User: The target is a PilZ domain-containing protein from Gammaproteobacteria: MALSMGGNSIINVSIPNKNILYASYMPFVTDGGLFVRTNKKHNLGDEVFLLIDLIDEEEKIPVTGKVVWISPVNQGSRVQGVGIQFSPADSAKAKEKVLKYLAGLLEGNTQPTFTM
The starting antibody Fv is: VH: EVQLQQSGPELVQPGASVKISCKTSGYTFTDLPVHWVKQSHGKSLEWIGGINLIPDLISYKQSFKDKATLTVDKSSSTAYMELNSLTSEDSAVYYCATGIMEYWGQGTLVTVSA VL: DILLTQSPAILSVSPGERVSFSCRASQSVEIYLHWFQQRINGSPRLLIEYAKKSASGIPSRFSGSGSGTDFTLTINSVESEDIADYYCQQSKTPLLTFGSGTKLEIK

Modelled complex:
Amino acid sequence: MALSMGGNSIINVSIPNKNILYASYMPFVTDGGLFVRTNKKHNLGDEVFLLIDLIDEEEKIPVTGKVVWISPVNQGSRVQGVGIQFSPADSAKAKEKVLKYLAGLLEGNTQPTFTM
Amino acid sequence: EVQLQQSGPELVQPGASVKISCKTSGYTFTDLPVHWVKQSHGKSLEWIGGINLIPDLISYKQSFKDKATLTVDKSSSTAYMELNSLTSEDSAVYYCATGIMEYWGQGTLVTVSA
Amino acid sequence: DILLTQSPAILSVSPGERVSFSCRASQSVEIYLHWFQQRINGSPRLLIEYAKKSASGIPSRFSGSGSGTDFTLTINSVESEDIADYYCQQSKTPLLTFGSGTKLEIK
């Protein structure tokens, strides 16, 4: 039996390359964070569920988080952007995937081996 | 090939303003932030500020908050930095750079003289 | 703001020697530490990104190590073209900072 645990907003995120990942990732946010575009209205503190289609990952990456930043909306753009802080429970998983593509770190290896 | 082409050297009087351009090519302009860096003669590199276009965010080092103004023109893929109220302390080479600064402009020499 | 302290200010070595550059951060920057080379009259050039990853086109004699607060750039066999200033830079925060630099001289 599946139990519904409340109404979290689901945000599908497509990050097709390293440049977009670099621009979207917020290492200065506690537990890490990701800036995402969304056409839904969000408020600070909203809990969200990210489903991240990351570069060439075979499976989408599920990450829970909360809205910690909302971009200003100008008249020429109807698409709101929000900064999502990763939940403590998902932080390590999310950061590992991010750093795989940004820094070239191998999954499950916290000390990459660079030999001459 | 990514290229950042900066405007030419400036010789200006104290109290004037100068606007330095940084024209980019070889990548999608809105994908990467543009940073500005000051280097006085014989001195280290000093970050001035950066402008992100995703998110739309401008950051300044506190000491430059009232000195520099960063803007962009998306239609020409060009970033700008305006320096105001120039003094001899502003004489330096100014660089633009993208992303984690993997690509740099050639630098713009600004000389402030009496 | 995160202070990056580079030491020593000047390194003077002979061709072929191994040399190491130190960068210490005032608080953890995790792996968000990058190294740059600047030759006389040149723009800075990215050498090492994310503490340990060589940038494109960088000779294998350059390597980076460290995480958190203590970082090292190493040239395992110095060549004359390596005469330059070397800077560390952190990107953990949106307020980026550079170290003060280390000048490499060849005896």
Where do they meet?

Expert: Numbering each chain sequentially, the heavy chain (HC) meets target Asn19, Ile20, Tyr22, Phe35 and Trp69. The light chain (LC) covers target Lys18, Tyr25, Pro27, Phe28 and a helix bearing Leu99, Leu102 and Ala103. All structures and binding effects here are model predictions, so experiments might disagree.

User: Take that design as the template. Is my colleague right that HC p.Gly99Ala with LC p.Tyr50Met binds more poorly?

Expert: Yes, as predicted. In the template, HC Gly99 (CDR-H3) hydrogen-bonds through its backbone to target Tyr22, and LC Tyr50 (CDR-L2) rests on target Leu102 and Ala103. The mutant has no reliable pose, and either substitution could be responsible.

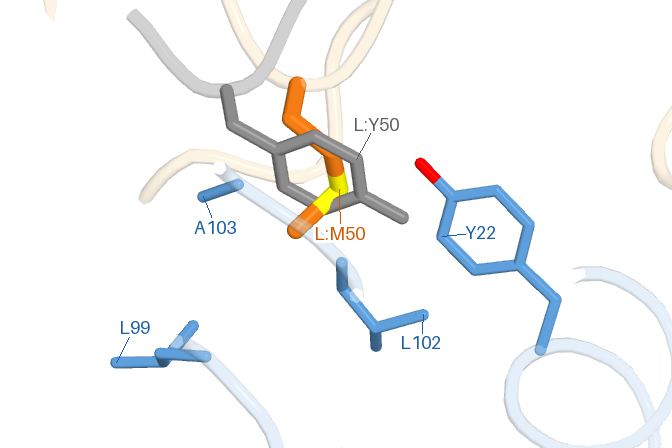
LC p.Tyr50Met, old side chain gray and new orange, near target Tyr22, Leu102 and Ala103 in blue. Each close-up shows one of several predicted models, with close polar atoms joined by dashes; the description keeps to bonds found in a majority of the models.

User: What is your best estimate for LC p.Ile31Tyr with LC p.Lys92Leu?

Expert: Binding weakens, by this estimate. LC Ile31 (CDR-L1) grazes target Leu99 and Ala103, while LC Lys92 (CDR-L3) lies against target Pro27 and pairs backbones with Phe28. The mutant's placement is uncertain, leaving the cause open.

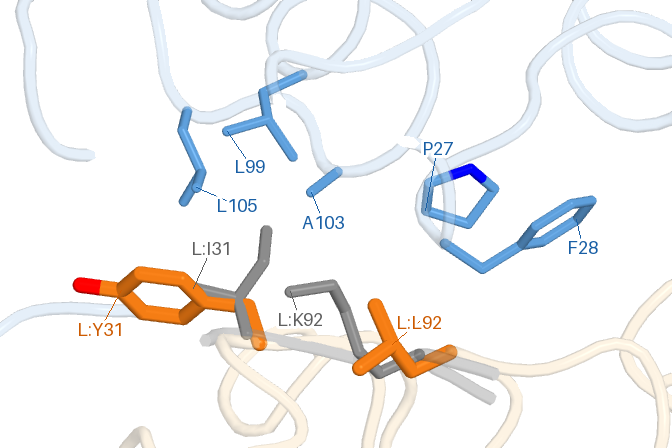
LC p.Ile31Tyr and p.Lys92Leu near target Pro27, Phe28, Leu99 and Ala103.

User: In which direction do HC p.Leu32Thr and p.Val34Thr push binding?

Expert: Upward, in the model, and this mutant becomes the template. In CDR-H1, HC Leu32 only leans on target Asn19, whereas threonine hydrogen-bonds to it, plausibly suiting that polar amide better. HC residue 34 makes no lasting target contact either way, though its contribution cannot be separated.

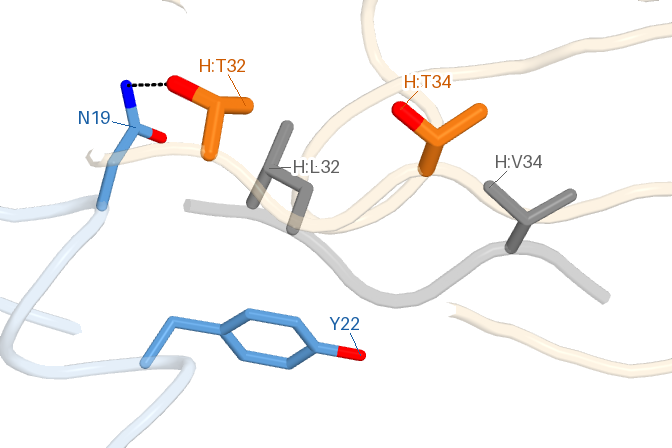
HC p.Leu32Thr and p.Val34Thr with target Asn19 and Tyr22.

User: Is binding lost with HC p.Asp31Ala and LC p.Tyr50Phe?

Expert: Yes, predicted binding declines sharply. HC Asp31 (CDR-H1) hydrogen-bonds to target Asn17 and touches Ile20. Alanine drops its carboxylate, while phenylalanine drops LC Tyr50's hydroxyl. No dependable pose shows which matters.

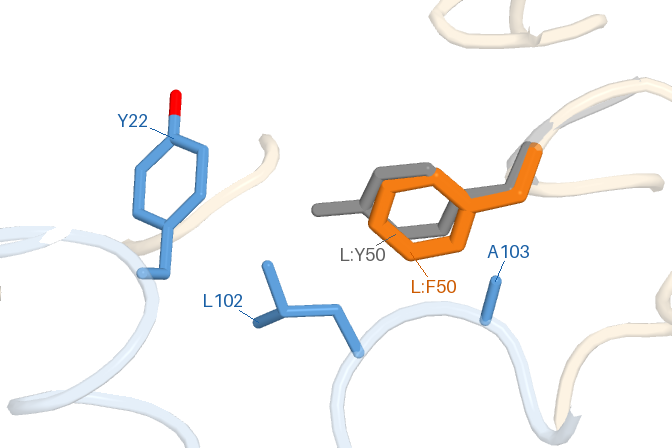
LC p.Tyr50Phe, overlaid on the template's pose, near target Tyr22, Leu102 and Ala103.

User: My colleague thinks HC p.Asp31Ser with LC p.Pro94Gln binds more poorly. Do you agree?

Expert: Yes, it is predicted to be far worse, with no settled pose. Serine may be too short to reach target Asn17, and glutamine replaces the CDR-L3 proline ring lying against target Phe28. Either could hurt.

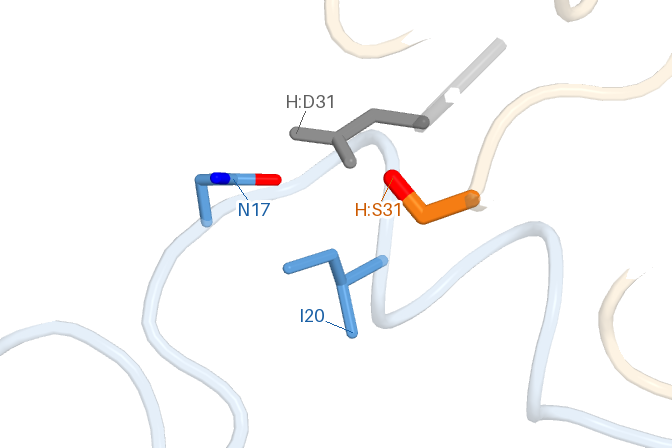
HC p.Asp31Ser beside target Asn17 and Ile20.

User: Do HC p.Ile100Tyr and LC p.Tyr32Thr strengthen, weaken or preserve binding?

Expert: They weaken it greatly, by this estimate. HC Ile100 (CDR-H3) presses against target Tyr22, and LC Tyr32 (CDR-L1) spans target Tyr25, Pro27 and Leu99. Crowding at the first or lost coverage at the second could explain it, but the new contacts are unresolved.

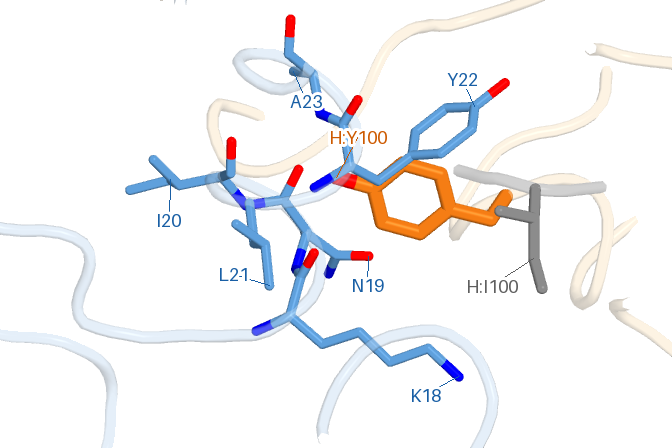
HC p.Ile100Tyr, overlaid on the template's pose, near target Lys18, Asn19 and Tyr22.

User: Which way does HC p.Gly99Phe push binding?

Expert: Steeply downward, the model predicts, and it cannot place the mutant confidently. HC Gly99 only brushes target Asn19 and Tyr22 in this template. Together with the alanine mutant, this suggests little room for a side chain, or a loop needing glycine's flexibility.

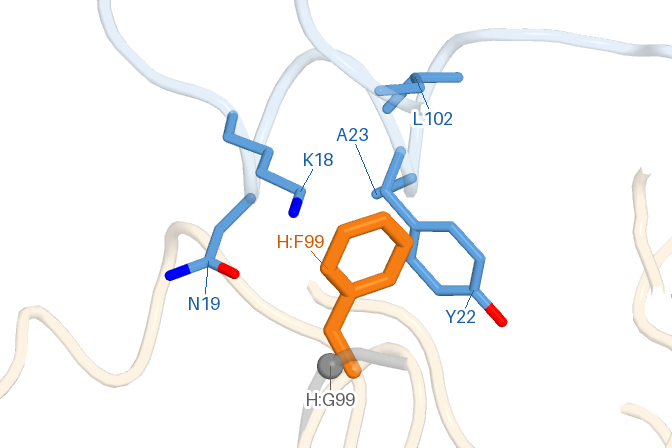
HC p.Gly99Phe, overlaid on the template's pose, near target Asn19, Tyr22 and Ala23.

User: Do HC p.Pro33Tyr and p.Ile100Gly cost binding?

Expert: Yes, heavily, as computed. HC Pro33 (CDR-H1) sits against target Tyr22 and Ala23, and HC Ile100 also meets that tyrosine. Adding bulk at one and stripping the other may spoil this fit, though no trustworthy pose emerges.

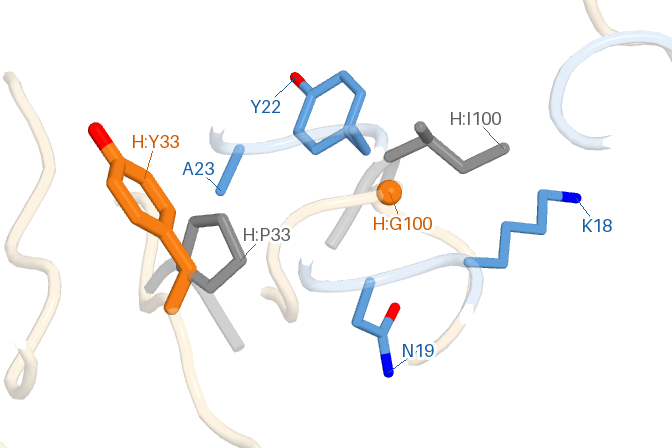
HC p.Pro33Tyr and p.Ile100Gly, overlaid on the template's pose, near target Tyr22 and Ala23.

User: Is it true, as my colleague thinks, that HC p.Pro55Leu with LC p.Tyr50Gln binds more poorly?

Expert: Yes, far more poorly in the prediction. HC Pro55 (CDR-H2) contacts target Ala23 and Phe35. Leucine could loosen that loop, while glutamine offers target Leu102 less hydrophobic surface than tyrosine. With the pose uncertain, both remain suspects.

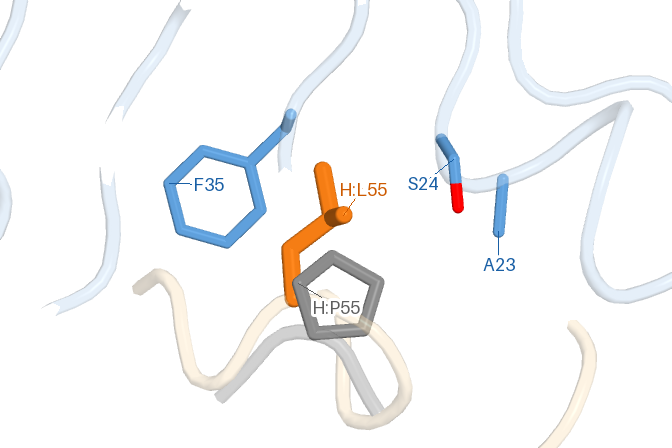
HC p.Pro55Leu near target Ala23, Ser24 and Phe35.

User: How would you estimate the effect of HC p.Thr32Leu with LC p.Lys92Phe?

Expert: Binding is roughly preserved, by this estimate, and the template stays. HC Leu32 trades the hydrogen bond to target Asn19 for simple contact. LC Phe92 lies against target Pro27 and Phe28 but lacks the lysine residue's bond to the Pro27 backbone. The pose shifts, and LC Tyr32 leaves target Leu99. Aromatic packing may offset these losses.

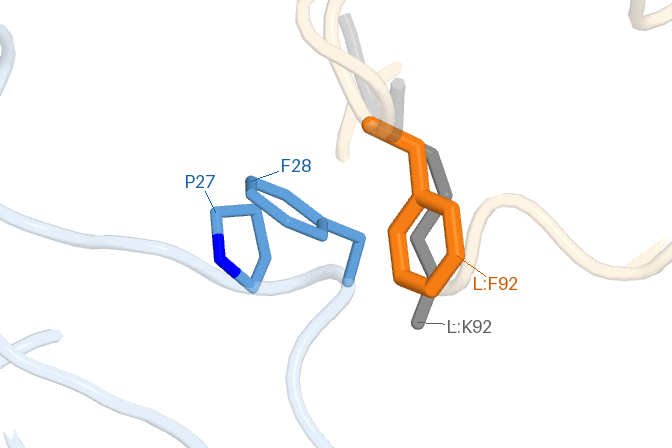
LC p.Lys92Phe beside target Pro27 and Phe28.

User: In which direction does HC p.Thr32Lys move binding?

Expert: Far downward, by prediction, with no credible pose. Threonine's hydroxyl reaches target Asn19 at short range. A long, charged lysine probably fits there less readily than either threonine or leucine.

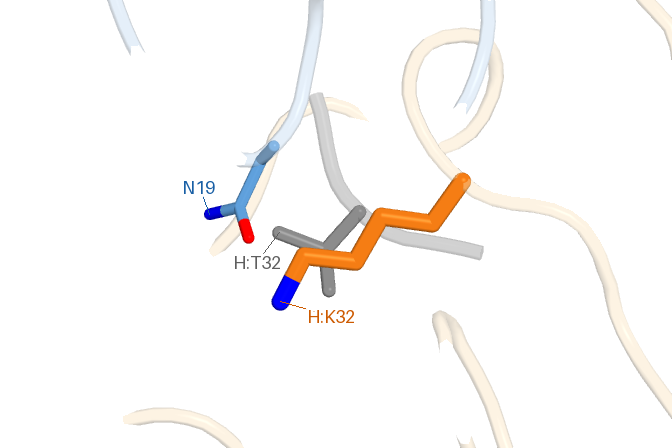
HC p.Thr32Lys beside target Asn19.

User: Is binding lost with LC p.Tyr50Ile?

Expert: Yes, modelled binding falls markedly, and the placement becomes unreliable. This isolates LC Tyr50, whose broad ring covers target Leu102 and Ala103. Since the methionine, phenylalanine and glutamine mutants also fare worse, albeit with accompanying substitutions, hydrophobicity alone seems insufficient.

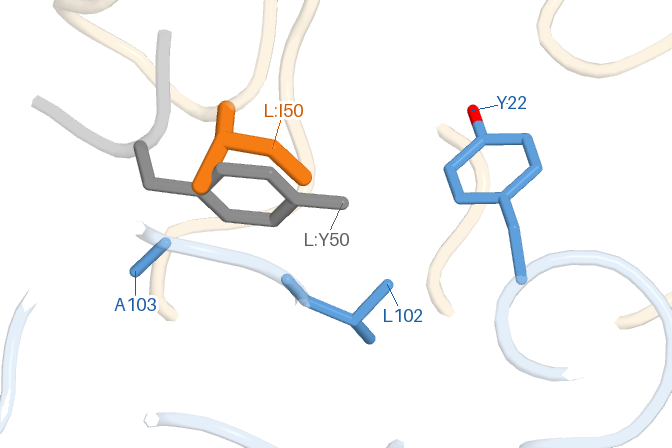
LC p.Tyr50Ile near target Tyr22, Leu102 and Ala103.

User: My colleague expects LC p.Ser91Asn to bind more poorly. Your opinion?

Expert: No, predicted binding is comparable, so the template stands. In CDR-L3, serine skims target Pro27, and asparagine skims both Pro27 and Tyr22. LC Lys92 loses its bond to the target Pro27 backbone, apparently at little cost.

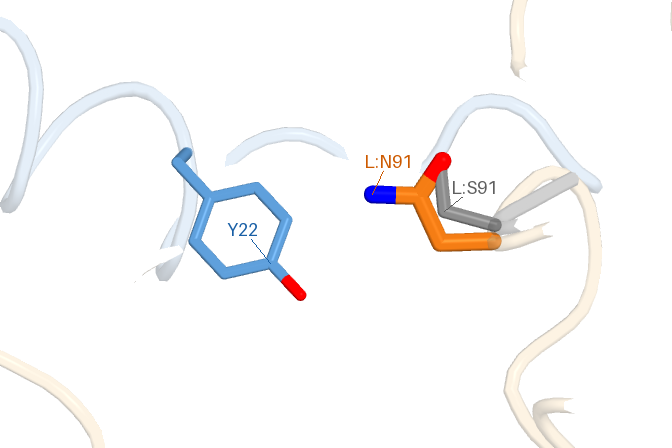
LC p.Ser91Asn near target Tyr22.

User: Would you estimate that HC p.Asp56Gly strengthens, weakens or preserves binding?

Expert: It strengthens it greatly, by this estimate, and this mutant becomes the template. HC Asp56 (CDR-H2) hardly reaches target Arg37, and glycine makes no steady contact, but the pose shifts. HC Asn52 and Ile54 now nestle against target Ala23, with HC Asn52 hydrogen-bonding to its backbone. HC Pro55 leaves that alanine, and HC Asp31 loses its bond to target Asn17. Glycine's flexibility probably lets the loop seat better.

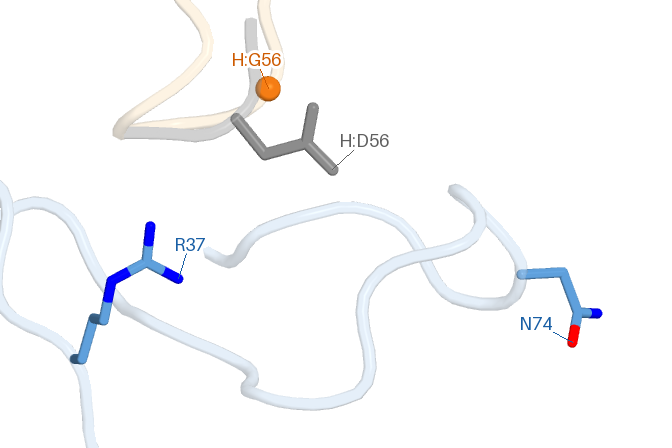
HC p.Asp56Gly near target Arg37 and Asn74.

User: Where do HC p.Ile54Asp and p.Pro55Gly push binding?

Expert: Strongly downward, as modelled. HC Ile54 contacts target Ala23 and Phe35 and makes a backbone hydrogen bond to Arg37, while HC Pro55 lies on target Phe35 and Trp69. The mutant lacks a convincing pose, but adding charge and removing a ring both seem ill suited to this hydrophobic patch.

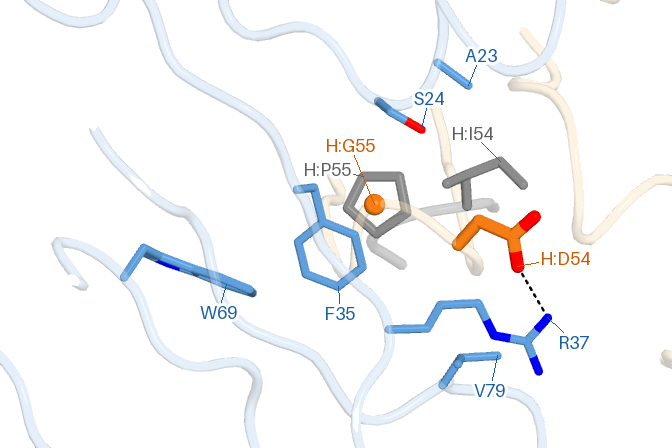
HC p.Ile54Asp and p.Pro55Gly near target Ala23, Phe35, Arg37 and Trp69.

User: Does binding drop with HC p.Pro33Asp?

Expert: Yes, the predicted drop is large, and the pose is unresolved. Aspartate puts a charge where proline meets target Tyr22 and Ala23. Given the tyrosine mutant too, a compact nonpolar ring appears preferable.

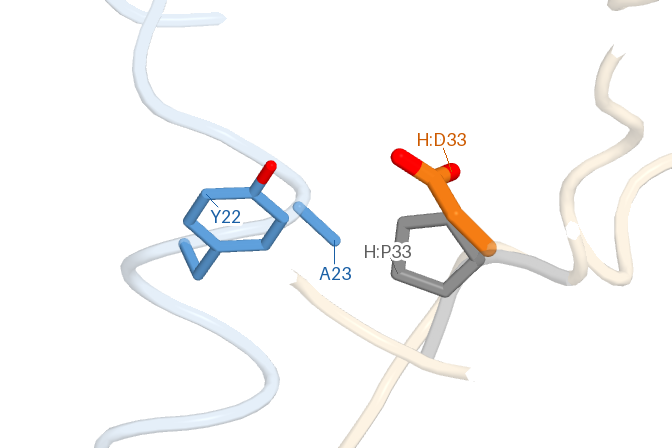
HC p.Pro33Asp, overlaid on the template's pose, near target Tyr22 and Ala23.

User: Which design is best overall?

Expert: The one carrying HC p.Leu32Thr, p.Val34Thr and p.Asp56Gly, predicted to bind far better than the start, with a confident interface: VH: EVQLQQSGPELVQPGASVKISCKTSGYTFTDTPTHWVKQSHGKSLEWIGGINLIPGLISYKQSFKDKATLTVDKSSSTAYMELNSLTSEDSAVYYCATGIMEYWGQGTLVTVSA VL: DILLTQSPAILSVSPGERVSFSCRASQSVEIYLHWFQQRINGSPRLLIEYAKKSASGIPSRFSGSGSGTDFTLTINSVESEDIADYYCQQSKTPLLTFGSGTKLEIK

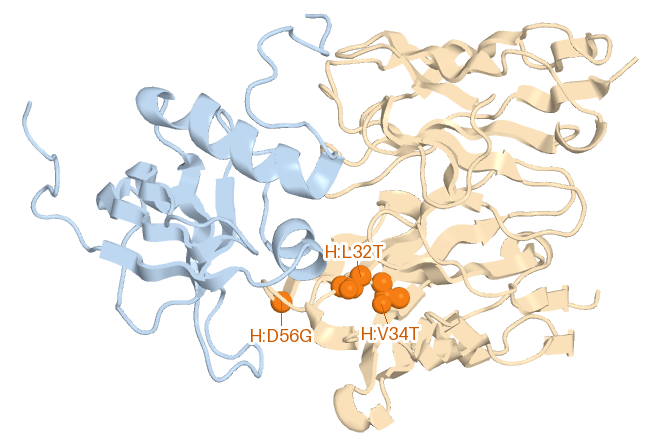
The whole final complex, target pale blue and binder pale orange, with changed side chains as orange spheres.

User: What does this target want from a binder?

Expert: The predictions favor nonpolar contacts on its aromatic residues: HC Pro33 and Ile100 on target Tyr22, HC Ile54 and Pro55 on target Phe35, HC Pro55 and Leu57 on target Trp69, and LC Pro94 on target Phe28. They also favor tyrosines at LC 32, over target Tyr25, Pro27 and Leu99, and at LC 50, over target Leu102 and Ala103. Much of this rests on paired substitutions or contacts alone.

Glycine suits HC 56, apparently helping HC Asn52 bond to the target Ala23 backbone. Threonine is reasonable at HC 32, although its bond to target Asn19 is not evident in the final complex. LC 91 tolerates serine or asparagine. The clearest things to avoid, by these predictions, are bulk at HC 99, lysine at HC 32, aspartate at HC 33 and replacing LC Tyr50.